Designing a minibinder against a TerB family protein

The target is a TerB family tellurite resistance protein, or possibly one domain of it, from an Ignavibacteriota bacterium.

Target sequence: MQFSYKDKGEFLRAFLILIRKDKNINKSEKQMTMVIGKYFGFEKKFCEDAISHLLENEFLSEKPPVFSSKEIAHFFVKEVTHIMEQIKPMNDEEKEWLLEIAKVNNVNDMII

The site is mostly helical. It has a hydrophobic patch that includes Met32, Val35, Tyr39, Phe75 and Ile83, along with polar residues such as Lys8, Lys38, Glu79 and Gln86.

The starting binder, 75 residues long: LSAYLQVLVDVVPGDDAANELIRYLGDSGAETFFRILRGNISEVIRSAREGTSLEELKERLKQAFKEALEEVKRQ

Backbone model:
Amino acid sequence: MQFSYKDKGEFLRAFLILIRKDKNINKSEKQMTMVIGKYFGFEKKFCEDAISHLLENEFLSEKPPVFSSKEIAHFFVKEVTHIMEQIKPMNDEEKEWLLEIAKVNNVNDMII
Amino acid sequence: LSAYLQVLVDVVPGDDAANELIRYLGDSGAETFFRILRGNISEVIRSAREGTSLEELKERLKQAFKEALEEVKRQ
Repeated sequence: MQFSYKDKGEFLRAFLILIRKDKNINKSEKQMTMVIGKYFGFEKKFCEDAISHLLENEFLSEKPPVFSSKEIAHFFVKEVTHIMEQIKPMNDEEKEWLLEIAKVNNVNDMII
Repeated sequence: LSAYLQVLVDVVPGDDAANELIRYLGDSGAETFFRILRGNISEVIRSAREGTSLEELKERLKQAFKEALEEVKRQ
């Protein structure tokens, strides 16, 4: 499974939208953003700036990402669900966001 | 949990083995990285629940990244 440059950006964007759904960015969510961003090669300052401006960023698209493959989309939904279940139970808005991403990528039947 | 999770966050950018692991895995190693990450998060949570010291957790996570790096290099 190979991530394009666009896939990496969309992964991070979709994660940022996830964590802002409850209008509050808790420390665990910031912490996971920094780890995910580091893995995908984003600079620390970029990720810090993205987090610090997240709640008021009008230019951050809320369109669900379309990844380059169903494999990557399934991976996003699966792994993000696992991580969030480990650090903080997701609310209904966060779950709906993940389901929406599954829908637009045609991976609904791979969820649950 | 937050203080315990911060140990993992600090180890990832600050540890030589963790940084080298990310470089070795590259764009195609996401499944492996996230598997390792989930295991490390599980250790963080267990440590918080059981009252393991933050220093002991730090050493466990550094060792976990070192072992993961060695495994990846063998392949």

All structures and outcomes here are unverified predictions from a structural model, not measurements. Each mutant is built on the best design so far and compared with it.

Mutant 1. For the binder carrying I22V, A30S and L37R, association with the target is predicted to be strongly disfavored. No reliable pose emerges. Originally, Ile22 rests on target Lys38 and Tyr39, Ala30 on Phe3, Tyr39 and Phe75, and Leu37 on Val35. Shrinking one hydrophobic side chain and making two polar plausibly spoils this packing, though no single change can be blamed.

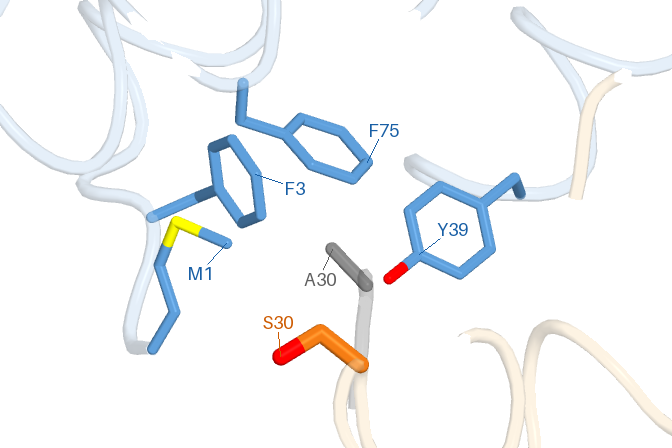
A30S beside target Phe3, Tyr39 and Phe75, with the old side chain gray, the new one orange and target residues blue. Each close-up shows one of several predicted models, with close polar atoms joined by dashes; the text counts only contacts that most of the models share.

Mutant 2. Together, D27S, I45K and Q63E are expected to leave the binder much less able to bind, and its placement becomes uncertain. Asp27 had a salt bridge with target Lys8, Ile45 touched target Gln86, and Gln63 had no steady contact. Losing the bridge might matter, but the effects cannot be separated.

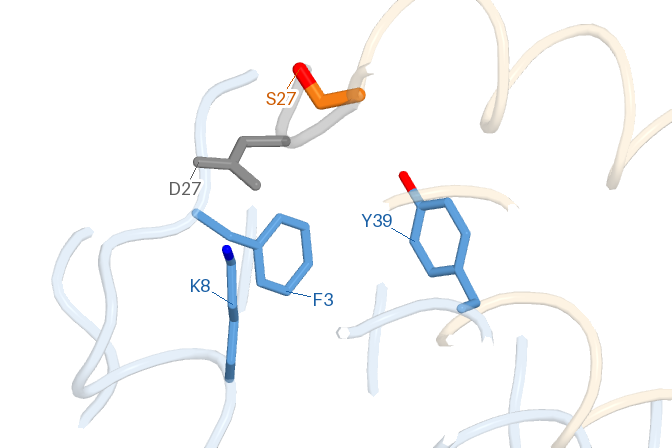
D27S overlaid on the earlier pose, near target Phe3, Lys8 and Tyr39.

Mutant 3. With I45K alone, the design is predicted to be the stronger binder, and the change is kept. Like isoleucine, lysine lies against target Gln86, but it also hydrogen-bonds to that residue's backbone. A long chain with a polar tip seems to suit this spot, which points to D27S, Q63E or the combination as the previous mutant's problem.

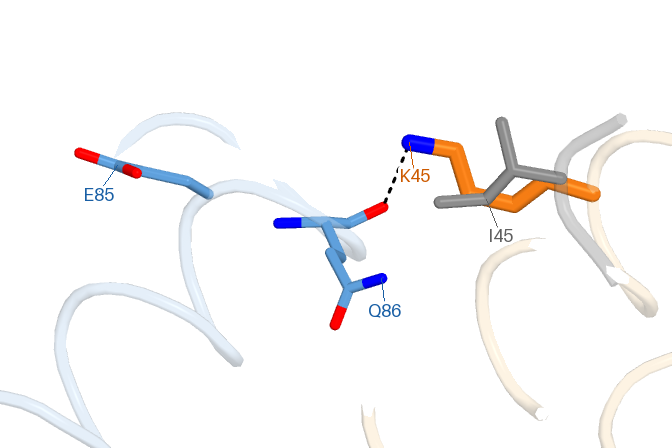
I45K with target Glu85 and Gln86.

Mutant 4. If the binder acquires F33L, the complex is predicted to be much less stable. Phe33 spans target Val35 and Tyr39, while leucine reaches only Tyr39. Binder Val12 and Leu37 pick up Tyr39, but Val12 loses Val35, and the backbones of Gly26 and Ala30 lose their hydrogen bonds to Tyr39. Binder Arg38 also nears the like-charged target Lys78. The ring apparently keeps its neighborhood aligned.

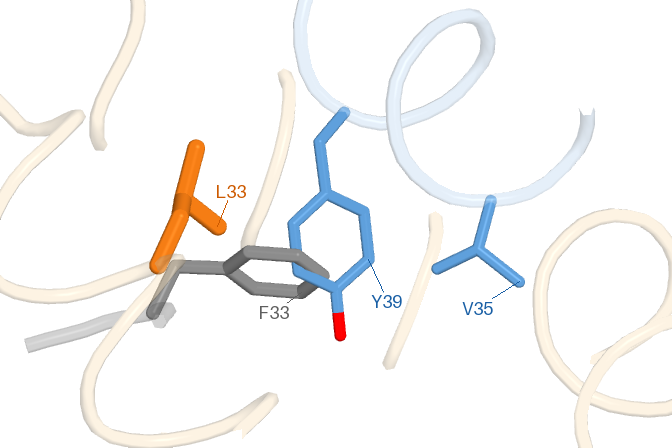
F33L with target Val35 and Tyr39.

Mutant 5. With P13Y, S28D and G29N, association is predicted to be strongly favored, and all three are carried forward. Pro13 only grazed target Lys38, whereas tyrosine lies against Met34, Lys38 and Lys44 and hydrogen-bonds to the Met34 backbone. Binder positions 28 and 29 stay marginal, and Asp27 gains packing on target Lys8. Tyrosine is the likeliest contributor, though it is not tested alone.

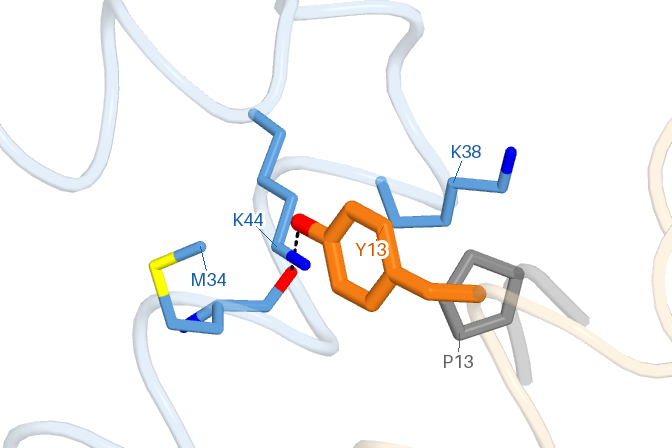
P13Y with target Met34, Lys38 and Lys44.

Mutant 6. The D27N variant is expected to bind about equally well, and is not kept. Aspartate's salt bridge to target Lys8 becomes a hydrogen bond. Asparagine loses contact with target Phe3 but bonds to the Tyr39 backbone, so a neutral polar group seems able to compensate for the charge.

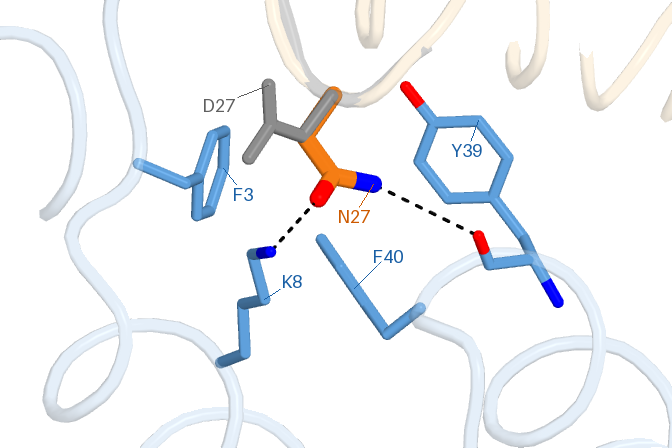
D27N with target Phe3, Lys8, Tyr39 and Phe40.

Mutant 7. Versus the best design so far, Y13W is predicted to be a comparable binder, so tyrosine stays. Tryptophan retains the hydrogen bond to target Met34 and the packing on Met34, Lys38 and Lys44. It also reaches Glu43, without evident benefit. Either aromatic can cover these long side chains while donating a hydrogen bond.

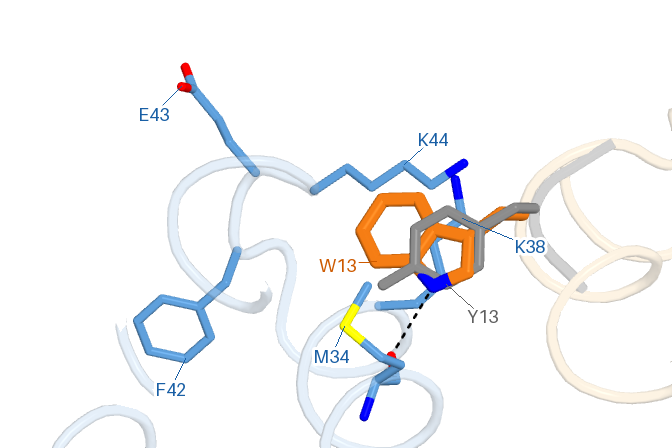
Y13W with target Met34, Lys38, Glu43 and Lys44.

Mutant 8. Given N29G, F33L and F34R, the complex is expected to be far less stable, with no dependable pose. Asn29 hardly contacted the target, and F33L was already costly alone. Phe34 sat among target Phe11, Ile36, Tyr39, Phe75, Glu79 and Ile83. This mostly oily pocket probably suits arginine poorly, although that change is not isolated.

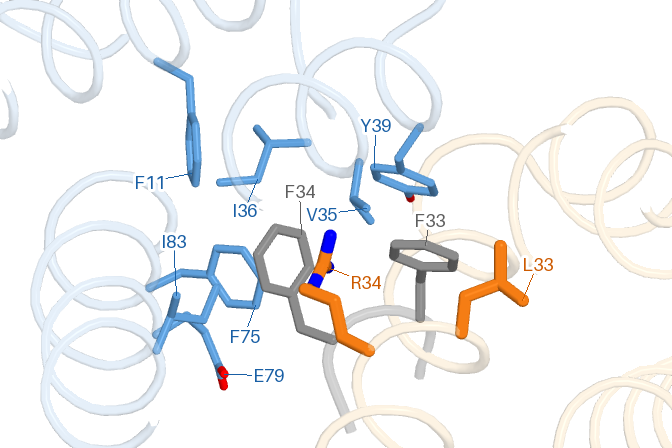
F34R and F33L overlaid on the earlier pose, near target Phe11, Val35, Tyr39 and Phe75.

Mutant 9. For the binder carrying E31A, predicted association is heavily disfavored, and the model cannot settle on a pose. Glu31 sits near target Glu71, so removing its charge might look helpful. However, it also packs against target Met1 and Phe75, and alanine may be too short to do that.

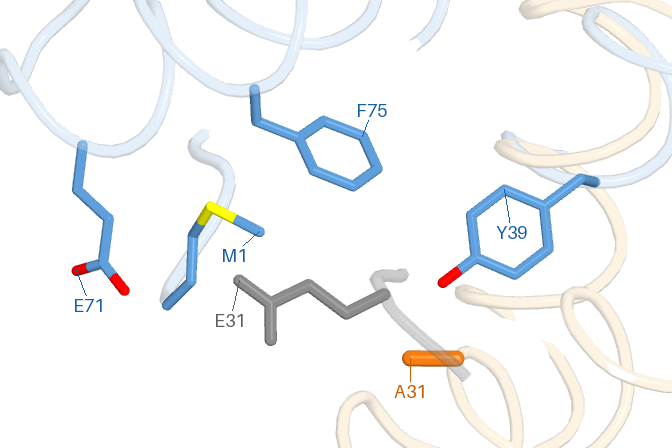
E31A overlaid on the earlier pose, near target Met1, Glu71 and Phe75.

Mutant 10. I22F is expected to leave the binder less able to bind. Isoleucine touches target Lys38 and Tyr39, but phenylalanine keeps only Lys38. Binder Phe34 loses Tyr39 too, while Leu37 gains target Ile83. The bulkier ring seems to disturb the fit around Tyr39.

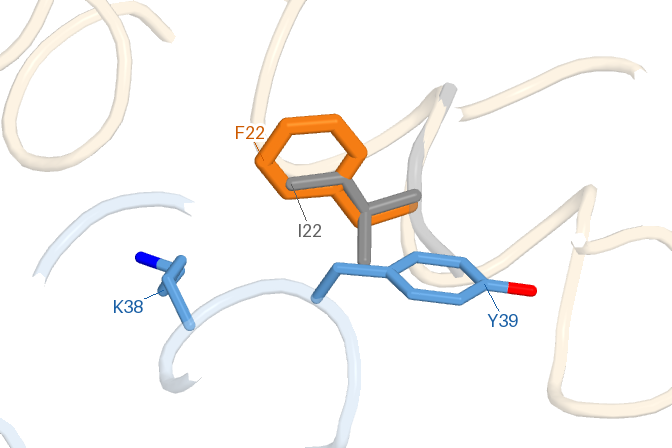
I22F with target Lys38 and Tyr39.

Mutant 11. The F34Y variant is predicted to be a far weaker binder, with no convincing placement. It adds just a hydroxyl to the ring nestled among target Phe11, Ile36, Phe75 and Ile83. The pocket may lack room for that group, or a hydrogen-bond partner to offset burying it.

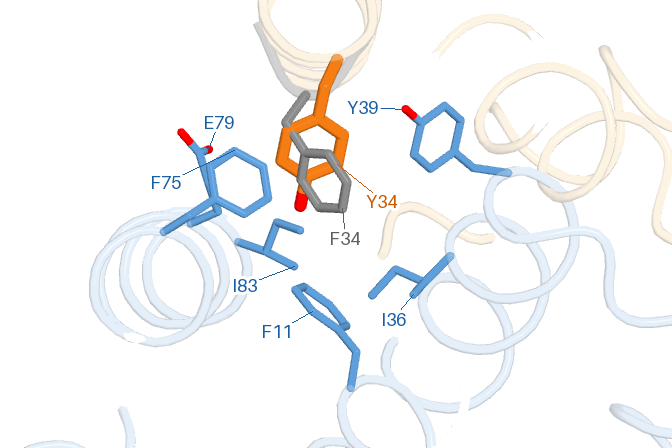
F34Y overlaid on the earlier pose, near target Phe11, Ile36, Phe75 and Ile83.

Mutant 12. If the binder takes on R38V, the modelled complex is much less stable, and its geometry is unresolved. Arg38 forms a salt bridge with target Glu79, leans on His82 and hydrogen-bonds to Gln86 through its own backbone. Valine has neither the charge nor the reach, which likely explains the loss.

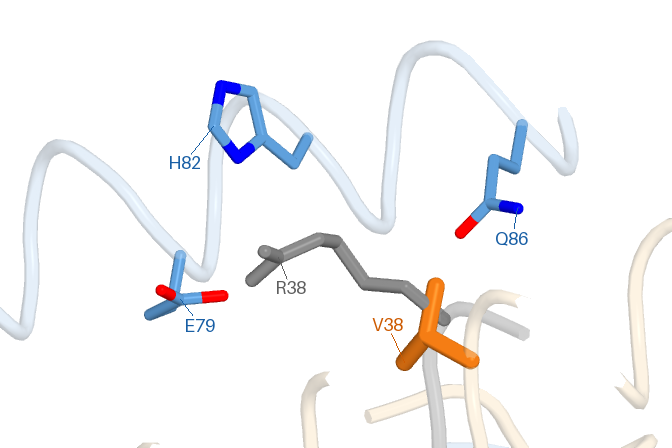
R38V overlaid on the earlier pose, near target Glu79, His82 and Gln86.

Mutant 13. With L1M, association is predicted to be favored, and this becomes the best design so far. Leucine skims target Ser28 and Ile87, and methionine skims Ser28 and Gln86. Such faint contacts do not explain the gain.

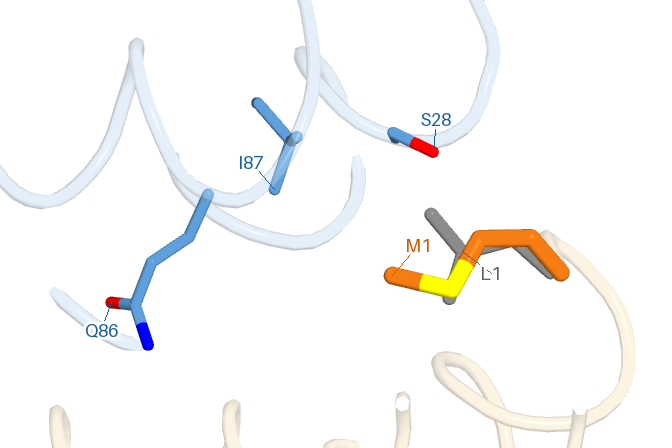
L1M with target Ser28, Gln86 and Ile87.

Mutant 14. Tried on this newer design, F33L is expected to weaken binding, though less severely than before. Again, position 33 and binder Val12 lose target Val35, and both backbone hydrogen bonds to Tyr39 disappear. New contacts may soften the loss: binder Leu8 with Val35, Leu37 with Met32, and a hydrogen bond from Asp28 to Gln2.

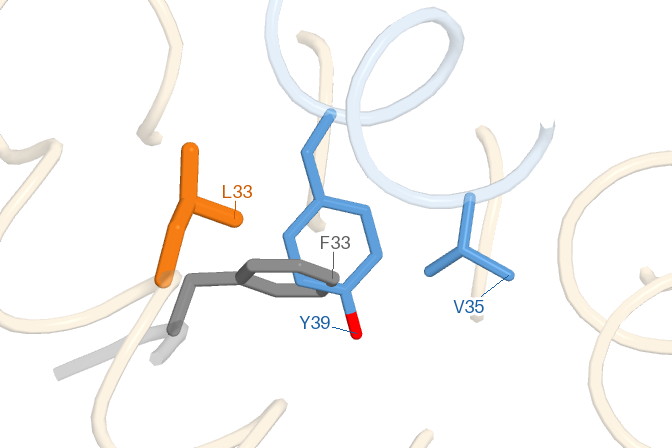
F33L with target Val35 and Tyr39.

Mutant 15. Versus the best design so far, I41Q is predicted to be much the weaker binder, and yields no trustworthy pose. Ile41 fits against target Met32 and Gln86. A polar amide is probably a poor substitute for its branched hydrocarbon beside the methionine.

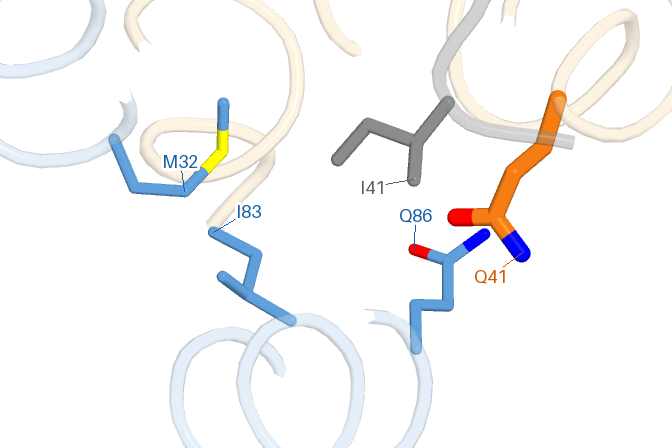
I41Q overlaid on the earlier pose, near target Met32, Ile83 and Gln86.

Mutant 16. Adding G26S, F34R and L37F gives a complex predicted to be far less stable, with no clear binding mode. Gly26 had a backbone hydrogen bond to target Tyr39, Leu37 rested on Val35, and Phe34 filled its pocket, by now also touching Phe40. Arginine is again a suspect, but the other changes could contribute.

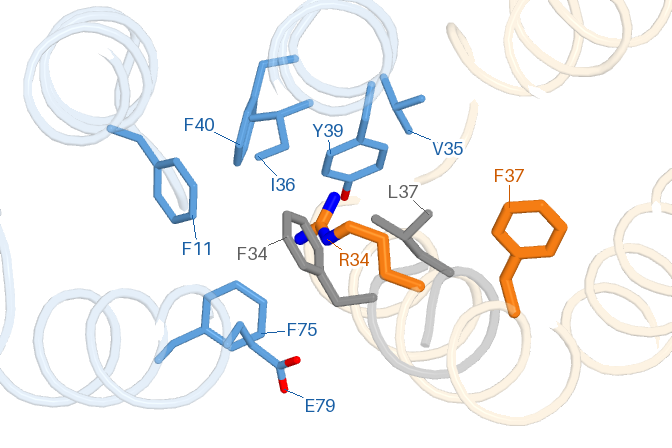
F34R and L37F overlaid on the earlier pose, near target Phe11, Val35, Tyr39 and Phe75.

Mutant 17. For the binder carrying A30M, association is predicted to be disfavored. Methionine keeps alanine's contacts with target Phe3, Tyr39 and Phe75 and adds Phe40, but loses the backbone hydrogen bond to Tyr39. Binder Phe34 also loses Ile36, Tyr39 and Phe40, suggesting that the longer side chain crowds it.

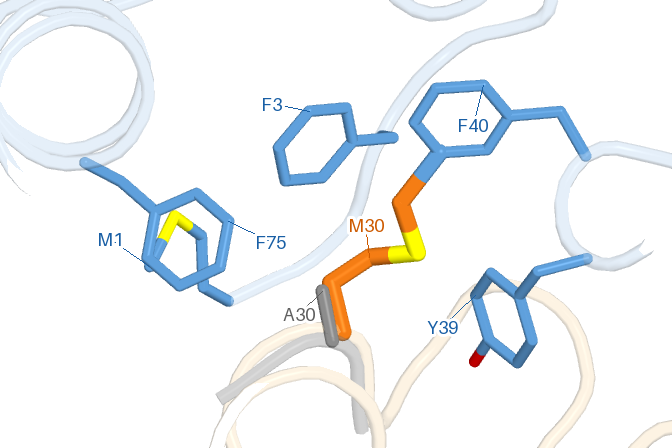
A30M with target Phe3, Tyr39, Phe40 and Phe75.

The best design overall is mutant 13, which carries L1M, P13Y, S28D, G29N and I45K. It has a confidently modelled interface and is predicted to bind far better than the start.

Final sequence: MSAYLQVLVDVVYGDDAANELIRYLGDDNAETFFRILRGNISEVKRSAREGTSLEELKERLKQAFKEALEEVKRQ

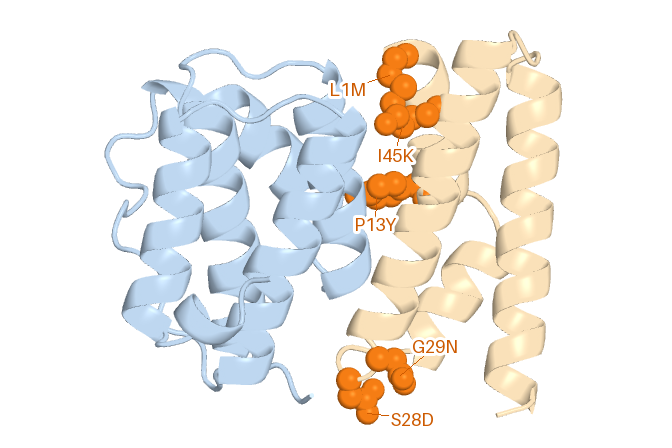
The final complex, with the target pale blue, the binder pale orange and the changed side chains as orange spheres.

So what does this target want? The predictions favor a closely fitted core on the binder's third helix: Phe34 in the hydrophobic pocket, Phe33 across target Val35 and Tyr39, a small Ala30, and a nonpolar Ile41 against target Met32. From the second helix, Ile22 helps enclose target Tyr39.

Around that core, they favor Arg38 to pair with target Glu79, Glu31 to reach Met1 and Phe75, and Lys45 to bond with the Gln86 backbone. Binder position 13 suits tyrosine or tryptophan, and position 27 suits aspartate or asparagine facing target Lys8. Methionine is preferred at position 1, for unclear reasons.

The predictions argue against polar groups at binder positions 34 and 41, extra bulk at 22 and 30, and the smaller side chains tried at 31, 33 and 38. A new contact seems to be worth little if it disturbs those around target Tyr39.